Engineer: The target is the Cyclic-phosphate processing Receiver domain-containing protein from Micromonosporaceae.

Target sequence: MIVLIDDLRSFVDGRAAEVARSSAAGVALLDRLREHRLDELWLDHDLGGEDTIWPVVAVLERAAFEERPFDVGLILIHSANPSGAAKMGQALRRWGYPVRLAAGSAAVGYRGHT

Starting minibinder: MSLKEMREFLLEYIKAAAEKAGSMELYNEFKNREFKSQDELYDFFNDYTFKLFKLAKKRKKKKKKKQ

Computed backbone of the complex, before any changes:
């Protein structure tokens, strides 16, 4: 299962993914997928207006705190906000999640049709 | 989420974590703080949750020794 949490962008390479466009939607999506393996989880820092990824990150951290982390193959931080991306990466790695910074990935874009 | 919604969301987690760690003092400190942005709120949340994680692990070890 591939998950993308990004307010505007989508995968432009045709891959199937579950998509959430806000932190609230992202939290609800992760709750629904709690028992699923997430092969890839793509996170953006800025989710529109004052909204950010941080509630989603907190759900991941809570699971690890409770000693049952989400089953995630790789977290990909796809954010143009370099300080937010670095903070996300440090926090999630501290909790044991596998993280890669993926800013500028060609897989995600503003095509509006995917 | 708005800043207010995020604060309420994270505060429920901190409360549960503090109860598990046996340290409501950190929850009360977090509860009484004001934050200017979601980034600032998360920074304190991240620090407090990790402190509570360490305390919870220490408490778990003490319970095993008493058994």
């Amino acid at each position: 299962m591939i998950v993308l949490i990004d307010d505007l962008r989508s995968f432009v390479d045709g891959r199937a993914a579950e998509v959430a466009r806000s932190s609230a939607a992202g939290v609800a999506l992760l709750d629904r997928l709690r028992e699923h393996r997430l092969d890839e989880l793509w996170l953006d820092h800025d989710l529109g207006g004052e909204d950010t990824i941080w509630p989603v990150v907190a759900v991941l951290e809570r699971a690890a705190f409770e000693e049952r982390p989400f089953d995630v193959g790789l977290i990909l931080i796809h954010s143009a906000n370099p300080s937010g991306a670095a903070k996300m990466g440090q926090a999630l790695r501290r909790w044991g999640y596998p993280v890669r910074l993926a800013a500028g990935s060609a897989a995600v874009g503003y095509r509006g049709h995917t | 989420m708005s800043l207010k919604e995020m604060r309420e969301f994270l505060l429920e987690y901190i409360k549960a974590a503090a109860e598990k760690a046996g340290s409501m003092e950190l929850y009360n400190e977090f509860k009484n703080r004001e934050f200017k942005s979601q980034d600032e709120l998360y920074d304190f949340f991240n620090d407090y949750t990790f402190k509570l994680f360490k305390l919870a692990k220490k408490r778990k070890k003490k319970k095993k020794k008493k058994q």

Analyst: Every structure and binding outcome discussed here is a computational prediction, not a measurement.

Engineer: With the starting binder as the reference, what do Asp39→Leu and Phe50→Val do?

Analyst: They are expected to reduce affinity. Leu39 cannot make the aspartate's hydrogen bonds to target His45 and Trp54. Phe50 rests against target Arg94 and Trp95, whereas the smaller valine only grazes Arg94. Either loss could be responsible.

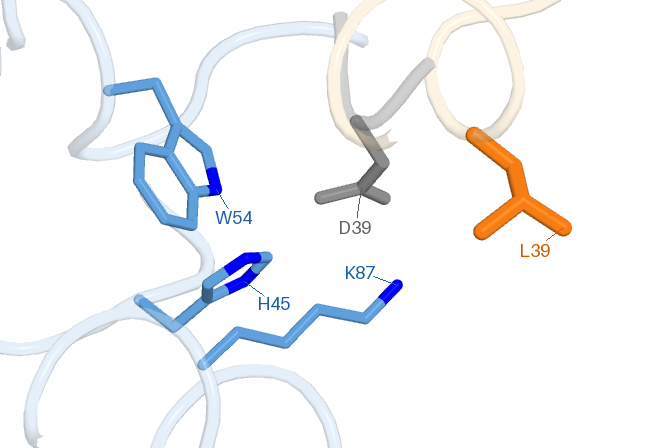
Asp39→Leu, with the old side chain gray, the new one orange, and target His45, Trp54 and Lys87 blue. Only one of the repeated predictions is pictured each time, with dashes for its possible hydrogen bonds; a bond that most other predictions lack is treated as absent in the text.

Engineer: What about Met1→Leu with Phe45→Ile?

Analyst: Predicted affinity falls sharply. In the reference, Met1 lies against target Ala24 and Pro55, and Phe45 covers target Ala58. The variant cannot be placed reliably, so its contacts offer no explanation.

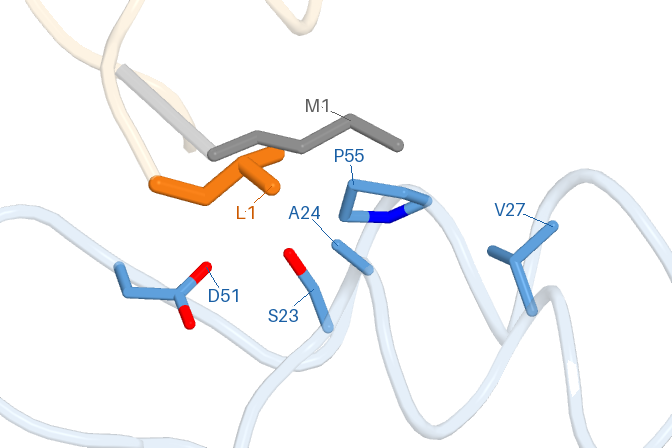
Met1→Leu overlaid on the reference pose, near target Ser23, Ala24, Asp51 and Pro55.

Engineer: And Tyr42→Leu with Lys60→Tyr, both in the binder's third helix?

Analyst: This pair is expected to reduce affinity. Leu42 still meets target Trp54, but loses the tyrosine's packing with target Val57 and Glu61 and its hydrogen bond to Glu61. Tyr60 gives up the salt bridge to target Glu67.

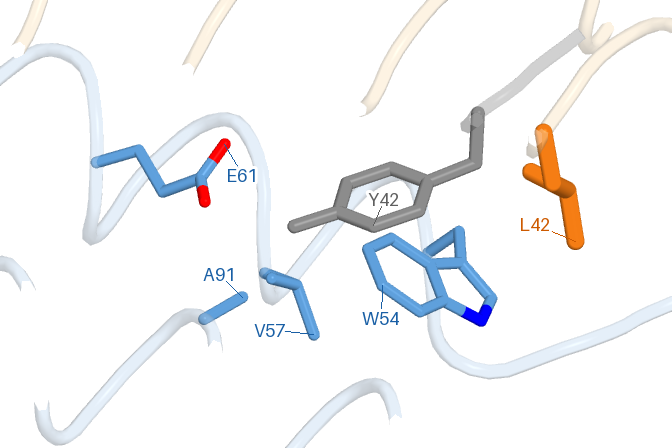
Tyr42→Leu beside target Trp54, Val57 and Glu61.

Engineer: How do Phe45→Leu and Ala56→Tyr fare?

Analyst: A large reduction in affinity is expected. Tyr56 gains packing against target Phe65, but Leu45 scarcely reaches target Ala58. The ring at 45 may be needed to cover that small residue, though neither of its replacements comes alone.

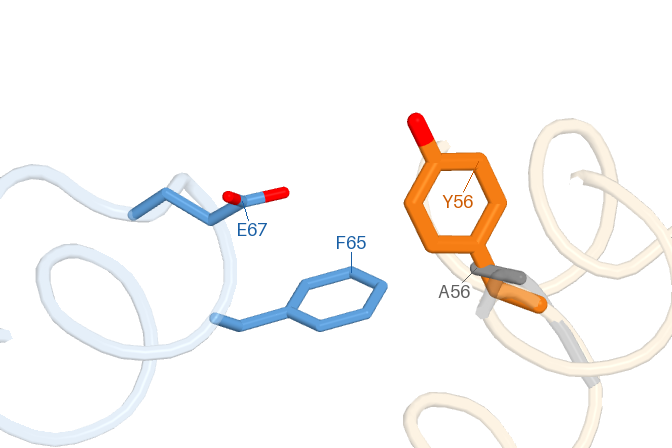
Ala56→Tyr beside target Phe65 and Glu67.

Engineer: What happens with Asp39→Leu, Tyr42→Phe, Leu52→Lys and Phe53→Gly?

Analyst: They are expected to reduce affinity greatly, and no dependable binding arrangement emerges. The mutations remove groups that hydrogen-bond to target His45, Trp54 and Glu61, plus the ring at 53 that meets target Phe65 and Trp95. Glycine may also destabilize the helix.

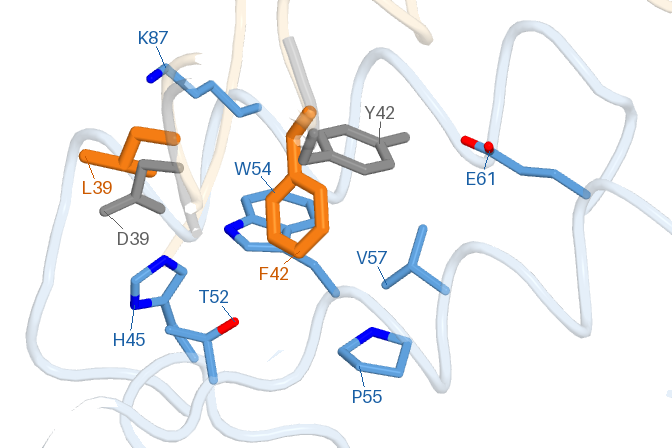
Tyr42→Phe and Asp39→Leu overlaid on the reference pose, near target His45, Trp54 and Glu61.

Engineer: What does Thr49→Leu do alone?

Analyst: It is expected to enhance affinity, and this design becomes the reference. From the third helix, threonine only brushes target Glu61, Phe65 and Trp95, while leucine settles against them. A longer, nonpolar side chain probably fills this largely aromatic patch better, and leucine also suits helices.

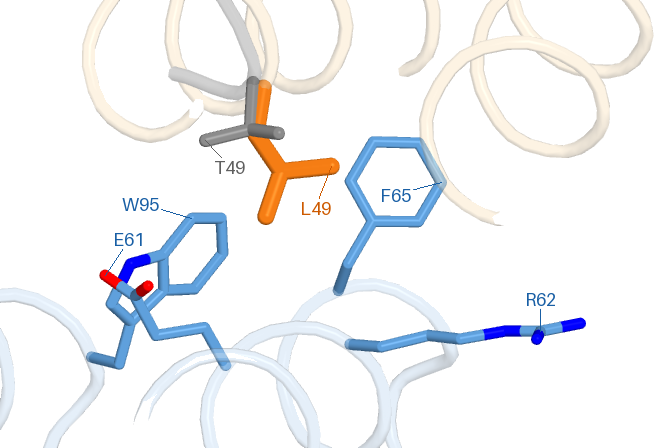
Thr49→Leu among target Glu61, Phe65 and Trp95.

Engineer: And Asn46→Ser on that design?

Analyst: The prediction is reduced affinity. Serine keeps hydrogen bonding to target Arg94 and adds a bond to target Glu61. Elsewhere, binder Tyr42 shifts its packing from target Glu61 to Ala58, and binder Asp39 loses a salt bridge while Asp47 gains one. These mixed changes don't clearly explain the result.

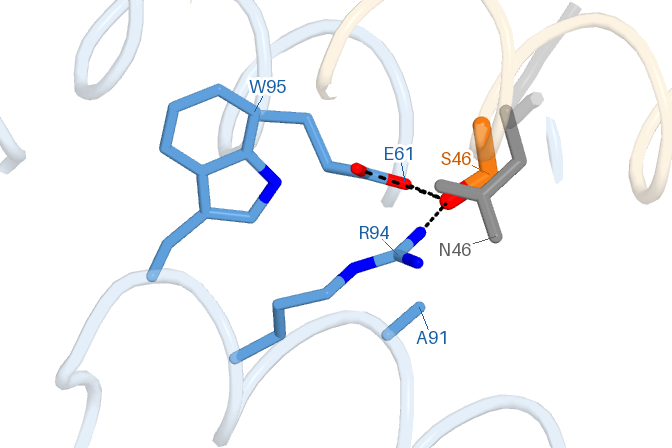
Asn46→Ser near target Glu61 and Arg94.

Engineer: What about Asp43→Ser?

Analyst: Expected affinity is about the same, so the reference stays. A hydrogen bond replaces the salt bridge to target Lys87, and binder Asp39 also loses its bridge to that lysine. Charge pairing there seems to contribute little.

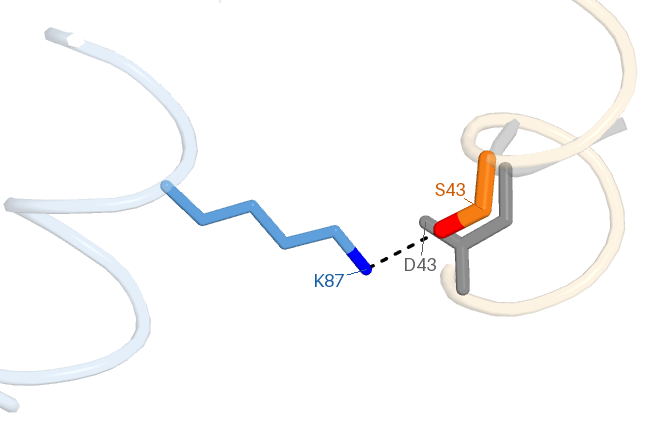
Asp43→Ser beside target Lys87.

Engineer: How about Tyr42→His, Asn46→Ser, Phe53→Tyr and Lys58→Glu together?

Analyst: They leave predicted affinity essentially unchanged and are not carried forward. His42 still meets target Trp54 and Val57 and hydrogen-bonds to Glu61, while Tyr53 stays against target Phe65 and Trp95. Ser46 bonds to target Glu61 and Arg94, and binder position 58 has no lasting contact either way. The other mutations may offset the serine's cost.

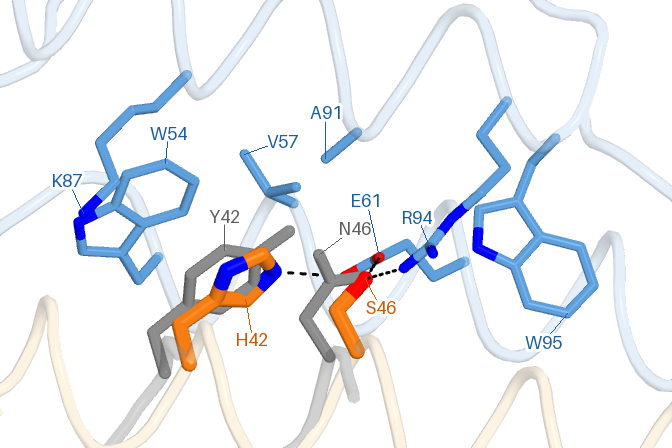
Tyr42→His and Asn46→Ser near target Trp54, Val57, Glu61 and Arg94.

Engineer: At the binder's N-terminus, what do Met1→Trp and Ser2→His do?

Analyst: They are expected to reduce affinity. Trp1 adds contact with target Val27 and His2 hydrogen-bonds to target Glu50, but the backbone at position 1 loses its bond to target Ser23. The bulkier residues may seat this loop less well.

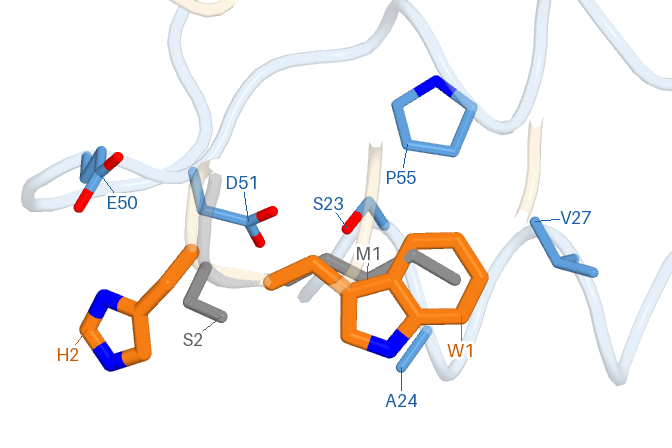
Met1→Trp and Ser2→His near target Ser23, Val27 and Glu50.

Engineer: And Gln38→Tyr with Leu49→Met?

Analyst: Reduced affinity is expected. Tyr38 lies against target Glu50 and Thr52 without the glutamine's hydrogen bonds to them. Met49 keeps target Phe65 but lets go of Glu61 and Trp95. Both changes plausibly cost something.

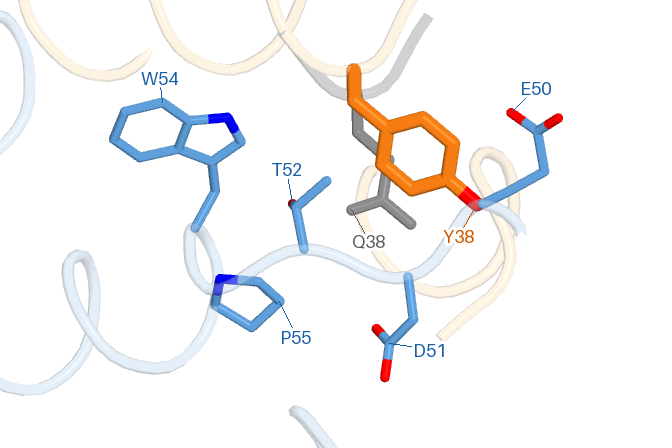
Gln38→Tyr beside target Glu50, Asp51 and Thr52.

Engineer: What comes of Ser2→Asn, Leu10→Phe, Met24→Glu and Tyr42→His?

Analyst: This set is expected to enhance affinity, and all four enter the reference. In the first helix, Leu10 hardly reaches target Ala58, whereas Phe10 spreads over target Trp54, Pro55 and Ala58. Asn2 leans on target Glu50, His42 preserves the hydrogen bond to target Glu61, and binder position 24 has no stable contact before or after. The added ring at 10 is a plausible cause, but no design isolates it.

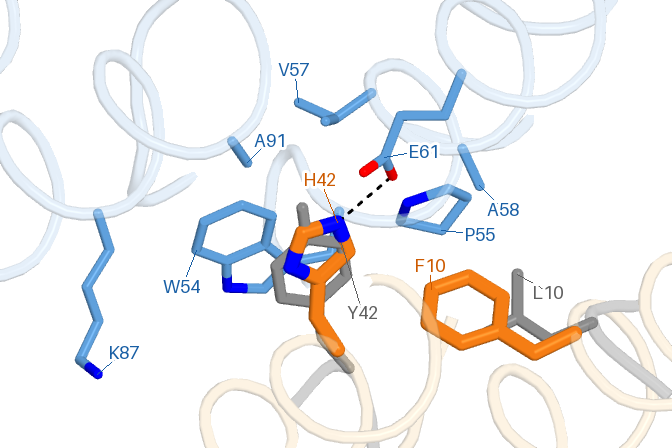
Tyr42→His and Leu10→Phe near target Trp54, Pro55, Ala58 and Glu61.

Engineer: What about Met6→Asn, Gln38→Tyr, Asn46→Trp and Ala56→Val?

Analyst: Modelled affinity drops steeply, with no trustworthy placement of the binder. In the reference, Met6 covers target Trp54 and Pro55, Gln38 bonds to target Glu50 and Thr52, and Asn46 bonds to target Glu61 and Arg94. Polarity at 6, or bulk at 38 or 46, could disrupt that fit.

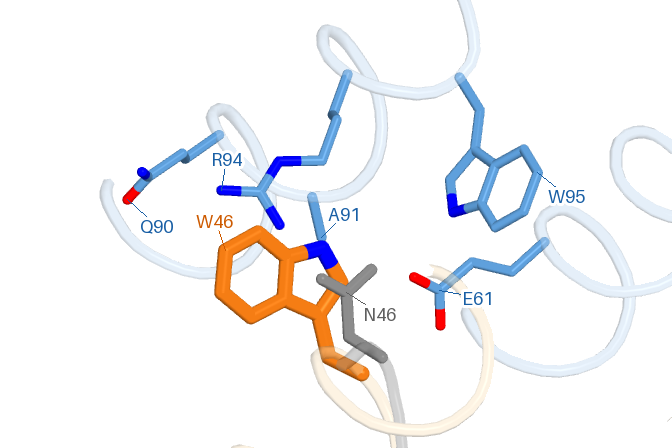
Asn46→Trp overlaid on the reference pose, near target Glu61, Ala91 and Arg94.

Engineer: How do Lys57→Thr and Lys60→Arg compare?

Analyst: No appreciable change in affinity is expected, and the reference stands. Arginine keeps the positive charge and the salt bridge to target Glu67. Lys57 only skims that glutamate, so threonine has little to lose.

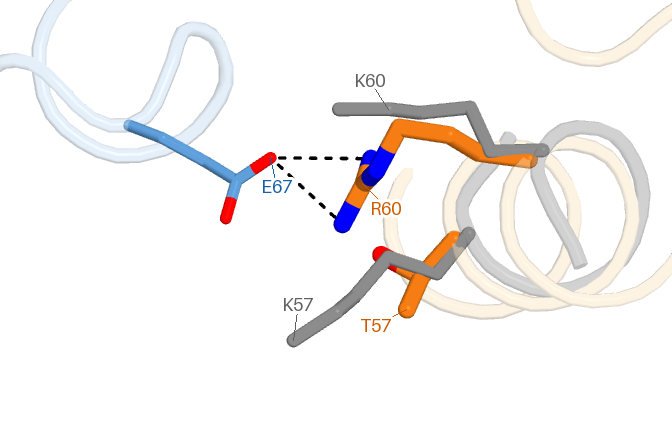
Lys60→Arg and Lys57→Thr near target Glu67.

Engineer: And Phe50→Gly with Phe53→His?

Analyst: That design is expected to reduce affinity. His53 still lies against target Phe65 and Trp95, but Gly50 has no side chain to cover target Arg94 and Trp95. Binder Asp47 also loses its salt bridge to Arg94. Lost packing and a more flexible helix are possible reasons.

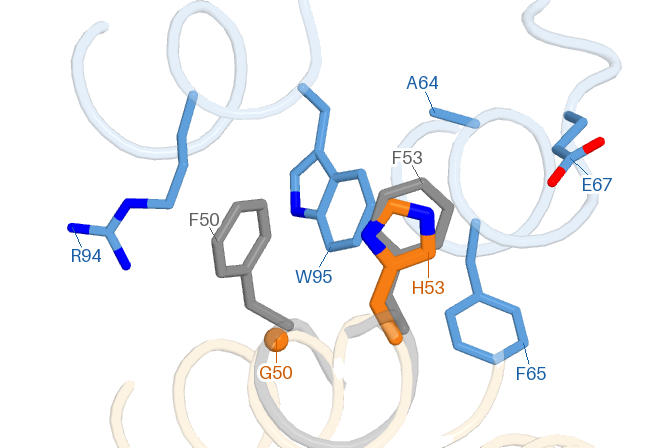
Phe53→His and Phe50→Gly near target Phe65, Arg94 and Trp95.

Engineer: What do His42→Ile and Leu49→Phe do?

Analyst: Together they are expected to enhance affinity, giving a new reference. Phe49 keeps the leucine's contacts with target Glu61, Phe65 and Trp95 and extends to Arg62. Ile42 retains only target Trp54, and binder Asp39 loses its hydrogen bonds to target His45 and Trp54. Binder Met6 shifts from Trp54 to target Asp51 and Thr52, and the backbone of binder Leu3 bonds to target Glu50. Fuller packing at 49 may outweigh the losses, though the mutations' effects can't be separated.

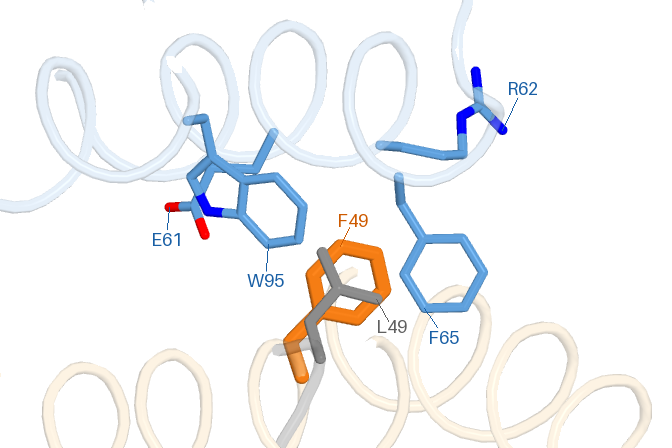
Leu49→Phe among target Glu61, Arg62, Phe65 and Trp95.

Engineer: How does Asn46→Ser behave in this background?

Analyst: It is expected to reduce affinity substantially. Here Asn46 only lightly touches target Trp54, Glu61, Ala91 and Arg94, while serine makes a backbone hydrogen bond to Arg94. Binder Met6 loses target Asp51 and Thr52, and binder Asp39 loses its salt bridge to target Lys87. That suggests a wider shift, but the local contacts don't explain so large a drop.

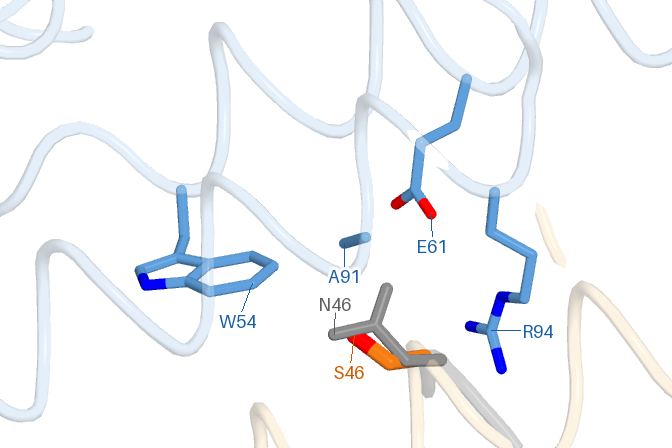
Asn46→Ser near target Trp54, Glu61, Ala91 and Arg94.

Engineer: Which design is best overall?

Analyst: The current reference, with far better predicted affinity than the start and a confidently modelled interface. Relative to the start, it carries Ser2→Asn, Leu10→Phe, Met24→Glu, Tyr42→Ile and Thr49→Phe.

Final sequence: MNLKEMREFFLEYIKAAAEKAGSEELYNEFKNREFKSQDELIDFFNDYFFKLFKLAKKRKKKKKKKQ

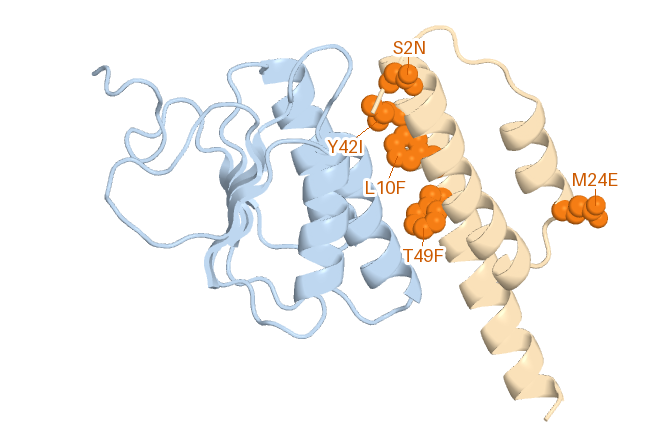
The final complex, with the target pale blue, the binder pale orange and side chains that differ from the start as orange spheres.

Engineer: So what does this target want from a binder?

Analyst: The predictions favor large nonpolar side chains along the target helix from Trp54 to Phe65 and against nearby Trp95. Binder position 49 gives the clearest evidence: leucine helps alone, and phenylalanine does better when paired with Ile42. Binder Phe10 and Phe45 cover target Ala58, Phe50 covers target Arg94 and Trp95, and a ring at 53 meets target Phe65 and Trp95, though support for these comes from combined mutations.

Around that core, the predictions favor keeping binder Met1 and Met6 against target Pro55, Gln38 for hydrogen bonds to target Glu50 and Thr52, and asparagine at 46. Either lysine or arginine serves at binder position 60 opposite target Glu67, while the charge at binder position 43 appears dispensable.

They disfavor serine alone at 46, and combinations that shrink Phe45 or Phe50, put glycine in the third helix, place leucine at 39, or introduce bulky rings at binder positions 1, 38 or 46.